# Minibinder mutations against a C-glycoside deglycosidase beta subunit domain

The target was a C-glycoside deglycosidase beta subunit domain-containing protein from a Thermoprotei archaeon, possibly a single domain of it: MAFVPKSLLRKLYVKGSLKNVDLTGDGSIDGFRFVLKNVLATGTLVAPFELSVDGEPVDAKDVELEYEGEKIALTSISPENPLKFRVGREVALTIKKLGGLSPGEHRIDIVAKTREYGVINFDIKDSVE

The starting binder had 63 residues: NEEEEEEEGLSPAEQLRAVKAFVRWFRRNAPDVADSPEDARITLRNMRTEIRELEEAIAAQAQ

The site combined a nonpolar surface (target Val4, Pro5, Leu8, Leu40 and Tyr117) with basic side chains, including Lys6, Arg10, Lys11, Lys84 and Arg86. The binder met it with two helices and their connecting loop. All structures and effects on binding were computed, not measured. Each candidate carried binder mutations and was compared with the parent sequence, the best design at that point.

## Ala18 to Leu, Glu50 to Val

Mutating Ala18 to Leu and Glu50 to Val was predicted to strengthen binding. Position 18, in the first helix, still lay against target Pro5. In the second helix, Val50 gave up a salt bridge to target Lys11 but still touched it and Leu8. Better nonpolar packing may have outweighed that loss. Both mutations were kept.

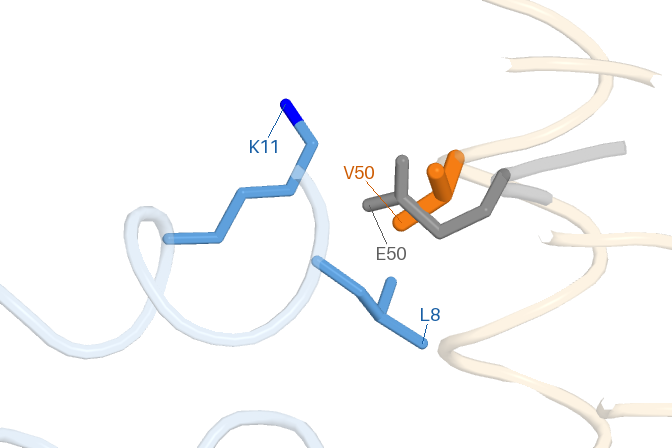
Glu50 to Val beside target Leu8 and Lys11, with the old side chain gray, the new one orange and target residues blue. Throughout, dashed lines are the polar contacts of just the one model drawn; a bond that most other predictions lack is treated as absent in the text.

## Phe22 to Tyr, Val50 to Ala

The candidate with Phe22 to Tyr and Val50 to Ala scored below the parent sequence. The first-helix ring at 22 traded target Tyr117 for Phe3, Ala50 fell short of target Leu8, and binder Met47 lost target Leu8 and Leu40. Thinner hydrophobic coverage was a plausible cause.

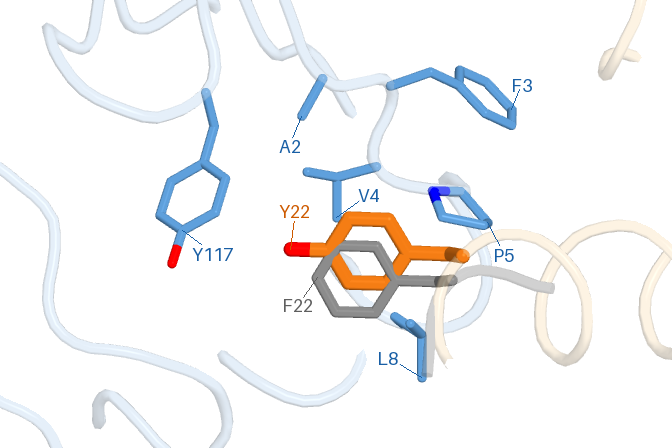
Phe22 to Tyr among target Phe3, Val4, Pro5, Leu8 and Tyr117.

## Glu6 to Asp, Leu18 to Ile, Phe26 to His, Ile42 to Leu

Together, these mutations were computed to be highly unfavorable. Previously, Leu18 and Ile42 had rested on target Pro5 and Val87, Phe26 had grazed target Ala41 and Tyr117, and Glu6 had lacked a steady partner. The candidate could not be placed reliably, so the cause remained unresolved.

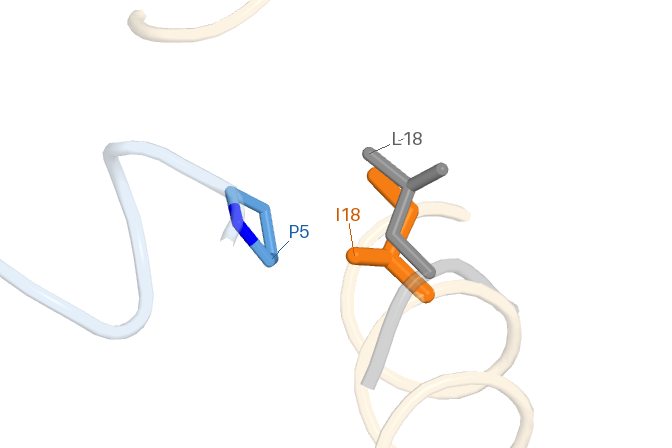
Leu18 to Ile beside target Pro5.

## Leu18 to Glu, Met47 to Phe

The predicted effect of Leu18 to Glu with Met47 to Phe was positive. Glu18 kept target Pro5, and Phe47, in the second helix, kept target Leu8 and Leu40. Binder Asn46 gained packing and a backbone hydrogen bond with Leu40, while binder Thr43 lost its packing there. The rigid ring may have fitted the leucines better, though neither mutation was tested alone. This became the parent sequence.

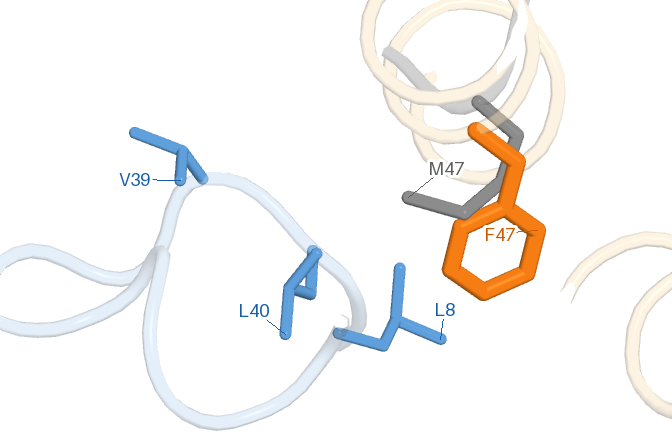
Met47 to Phe beside target Leu8, Val39 and Leu40.

## Glu18 to Ile, Phe22 to His

Glu18 to Ile with Phe22 to His was predicted to weaken binding greatly, and no dependable binding arrangement emerged. Glu18 had touched target Pro5, while Phe22 had nestled among target Ala2, Val4, Pro5, Leu8 and Tyr117. A smaller, polar ring probably suited that pocket poorly.

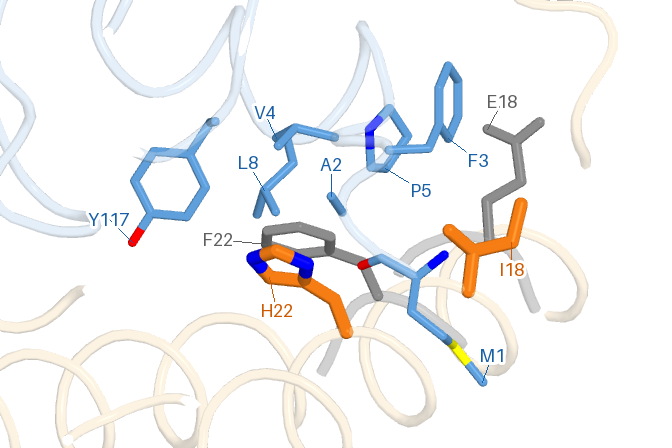
Phe22 to His and Glu18 to Ile near target Val4, Pro5, Leu8 and Tyr117.

## Glu8 to Tyr, Asn46 to Trp

With Glu8 to Tyr and Asn46 to Trp, the binder scored far below the parent sequence. Position 8, in the N-terminal loop, lost a faint contact with target Arg10. Trp46 touched target Val39 but lacked asparagine's hydrogen bonds to the Val39 and Leu40 backbone, which bulk apparently could not replace.

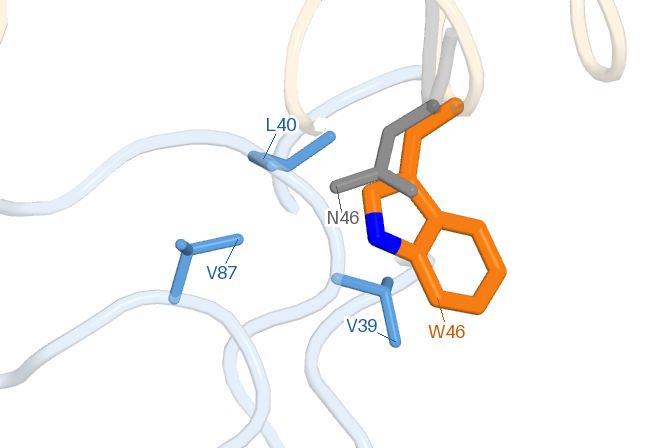
Asn46 to Trp beside target Val39, Leu40 and Val87.

## Val33 to Ile, Asp35 to His

Val33 to Ile with Asp35 to His was computed to be roughly neutral and was not kept. Ile33 stayed on target Tyr117. In the connecting loop, His35 exchanged a salt bridge to target Lys84 for packing against it and a hydrogen bond to target Glu116. Binder Phe26 gained contact with Tyr117 while binder Thr43 lost its hydrogen bond, so gains and losses may have cancelled.

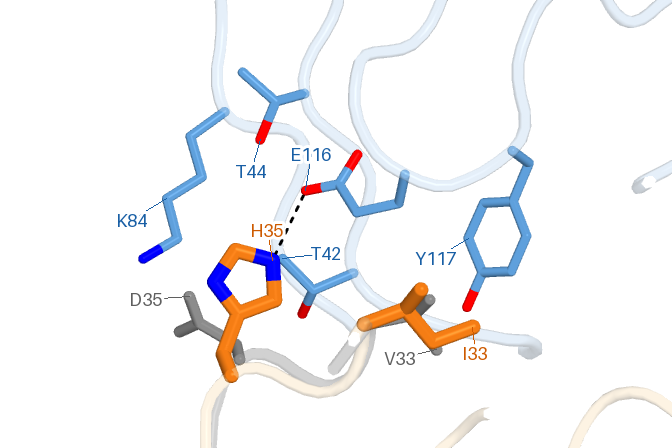
Asp35 to His and Val33 to Ile near target Thr42, Lys84, Glu116 and Tyr117.

## Glu8 to Asp, Asp35 to Trp

Combining Glu8 to Asp and Asp35 to Trp had a negative predicted effect. Asp8 brushed target Lys6 instead of Arg10. Trp35 lay against target Thr42 and Lys84, with no polar bond replacing the salt bridge. Binder Phe22 also lost target Pro5 and Leu8, and either loss could have mattered.

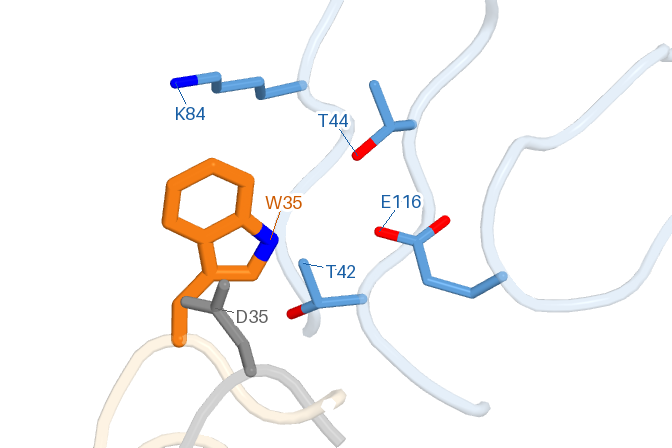
Asp35 to Trp near target Thr42, Lys84 and Glu116.

## Glu4 to Phe, Glu8 to Met, Glu18 to Ile, Asn46 to Asp

This candidate scored far below the parent sequence and gave no trustworthy complex. Glu4 and Glu8 had only skimmed target Lys125 and Arg10, and Glu18 had touched target Pro5. Aspartate at 46 lacks the amide that can donate hydrogen bonds to the target backbone, one possible cause among several.

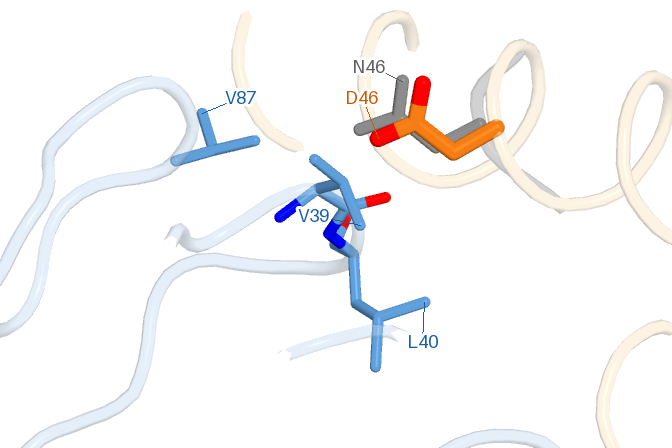
Asn46 to Asp, overlaid on the parent's pose, near target Val39, Leu40 and Val87.

## Gln15 to Met, Glu53 to Tyr

Gln15 to Met with Glu53 to Tyr was computed to be strongly unfavorable. Met15 scarcely reached target Ser7, where glutamine had packed, and Tyr53 forfeited the second helix's salt bridge to target Lys11. Binder Val19 and Phe22 both lost target Leu8, suggesting that the first helix sat less snugly.

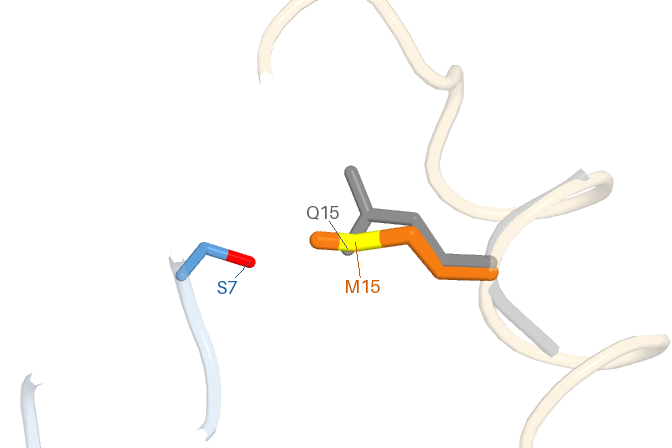
Gln15 to Met beside target Ser7, with the parent overlaid on the candidate's pose.

## Glu8 to Asp, Gln15 to Val, Phe22 to Trp, Val50 to Leu

This combination was predicted to weaken binding. Asp8 gained hydrogen bonds to the backbone of target Lys6 and Ser7, Val15 moved from Ser7 to target Pro5, and Leu50 kept valine's partners. However, Trp22 lost target Pro5 and Leu8, and binder Glu53 lost its salt bridge, perhaps outweighing the gains.

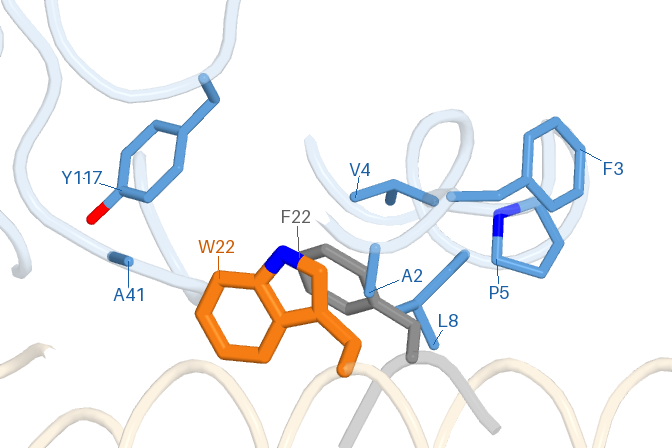
Phe22 to Trp among target Ala2, Val4, Pro5, Leu8 and Tyr117.

## Glu5 to Leu, Glu8 to Gln, Glu18 to Asp, Phe47 to Leu

The candidate scored about level with the parent sequence, which was retained. Position 5 remained without a steady partner, and Asp18 stayed on target Pro5. Gln8 gained a hydrogen bond to target Arg10, possibly offsetting the contact with target Leu40 that was lost at position 47.

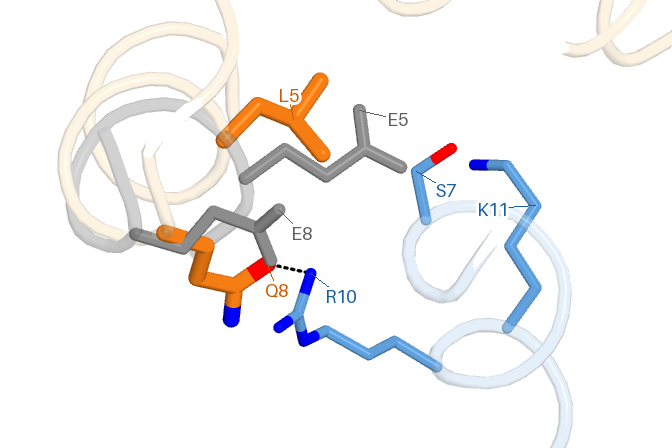
Glu8 to Gln and Glu5 to Leu with target Ser7, Arg10 and Lys11.

## Glu8 to Ile, Phe22 to Tyr

For Glu8 to Ile with Phe22 to Tyr, the predicted effect was strongly negative. Ile8, like glutamate, hardly met target Arg10. Tyr22 again exchanged target Tyr117 for Phe3, suggesting that the added hydroxyl was poorly accommodated, although the contacts did not explain the size of the drop.

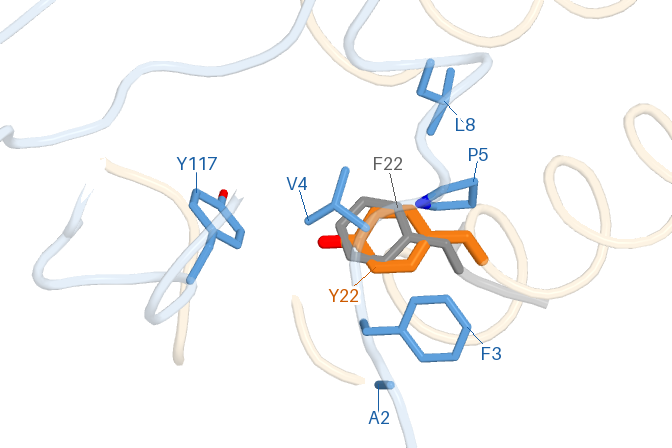
Phe22 to Tyr near target Phe3, Val4, Leu8 and Tyr117.

## Phe22 to Arg, Asn46 to Glu

Mutating Phe22 to Arg and Asn46 to Glu was predicted to weaken binding sharply, leaving the binder's placement uncertain. Charged side chains were probably ill suited both to phenylalanine's nonpolar pocket and to asparagine's position against the backbone of target Val39 and Leu40.

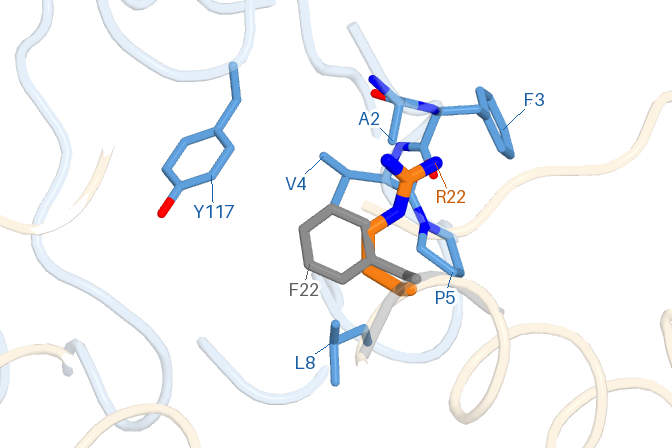
Phe22 to Arg, overlaid on the parent's pose, among target Val4, Pro5, Leu8 and Tyr117.

## Glu18 to Thr, Val33 to Ile, Asn46 to Ser, Val50 to Tyr

This set was computed to be very unfavorable. Thr18 and Ile33 preserved the contacts with target Pro5 and Tyr117, but the short Ser46 lost the hydrogen bonds to target Val39 and Leu40. Tyr50 bonded to the Val39 backbone instead, apparently without compensating, and binder Phe22 slipped off target Pro5 and Leu8.

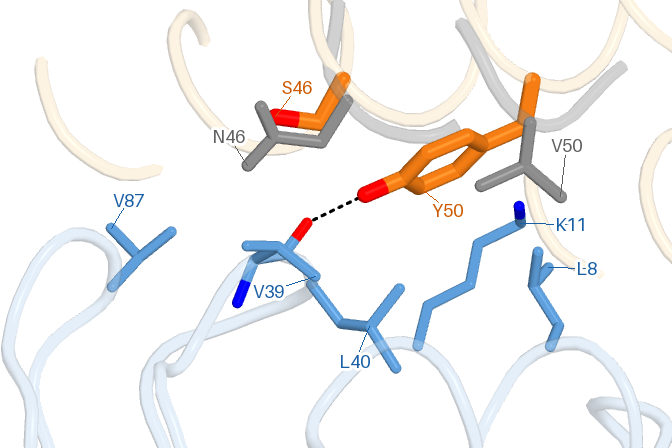
Val50 to Tyr and Asn46 to Ser near target Leu8, Lys11, Val39 and Leu40.

## Glu18 to Gly, Phe22 to Met

Glu18 to Gly with Phe22 to Met scored below the parent sequence. Gly18 hardly reached target Pro5, and Met22 kept target Val4 and Tyr117 but lost Pro5 and Leu8. The flexible chain probably filled the pocket less fully, and glycine may have loosened the helix.

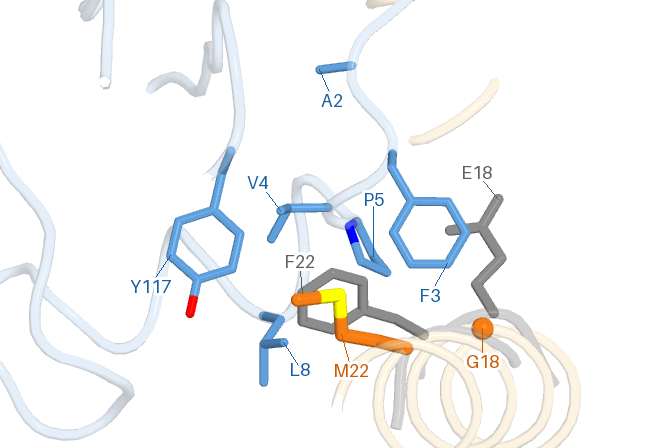
Phe22 to Met and Glu18 to Gly near target Val4, Pro5, Leu8 and Tyr117.

## Glu6 to Asn, Glu7 to Gln, Glu8 to Asp, Asp32 to Arg

These mutations were computed to be favorable together and were kept. The binder's N-terminal loop, previously almost free, now engaged the target. Gln7 lay against target Arg10 and Lys125 and hydrogen-bonded to Asp123. Asp8 touched target Lys6 and formed a salt bridge with Arg10, despite sitting near the like-charged Asp123. Asn6 made only glancing contacts, and Arg32 had no steady partner. Reduced negative charge may have let the loop approach.

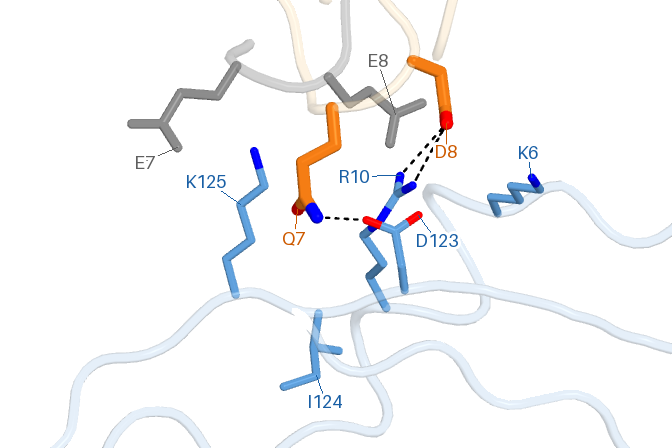
Glu8 to Asp and Glu7 to Gln near target Lys6, Arg10, Asp123 and Lys125.

## The resulting design

The best design carried Glu6 to Asn, Glu7 to Gln, Glu8 to Asp, Ala18 to Glu, Asp32 to Arg, Met47 to Phe and Glu50 to Val, and scored far above the start in the predictions: NEEEENQDGLSPAEQLREVKAFVRWFRRNAPRVADSPEDARITLRNFRTVIRELEEAIAAQAQ

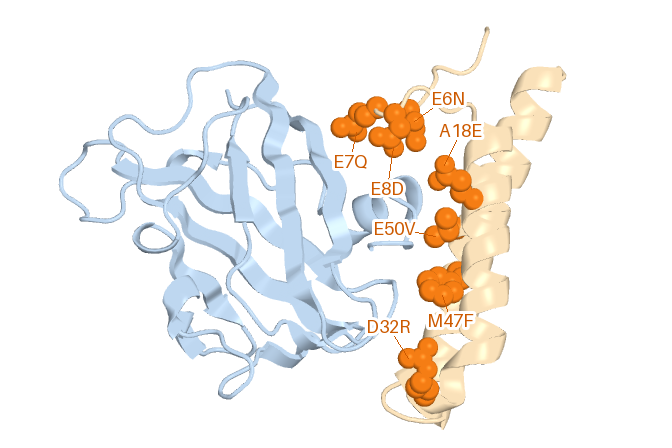
The final complex, with the target pale blue, the binder pale orange and mutated side chains as orange spheres.

## What this target wants from a binder

Mutations always came in groups, so preferences at single positions are inferences. The predictions favored binder Phe22 in the pocket formed by target Val4, Pro5, Leu8 and Tyr117, and binder Asn46 bonding to the backbone of target Val39 and Leu40. Every candidate that replaced either scored lower.

Around these anchors, they favored nonpolar binder residues (Val19, Phe47 and Val50) over target Leu8, and binder Gln15 against target Ser7. At the edges, binder Asp8, Asp35 and Glu53 paired with target Arg10, Lys84 and Lys11, respectively, while a neutral amide at binder position 7 reached target Asp123.

The predictions argued against changes that pulled the binder off target Pro5 and Leu8 or removed a salt bridge without offering polar or nonpolar compensation. Binder position 18 tolerated Leu, Glu and Asp, but Ile appeared there only in candidates that scored far lower and warrants caution.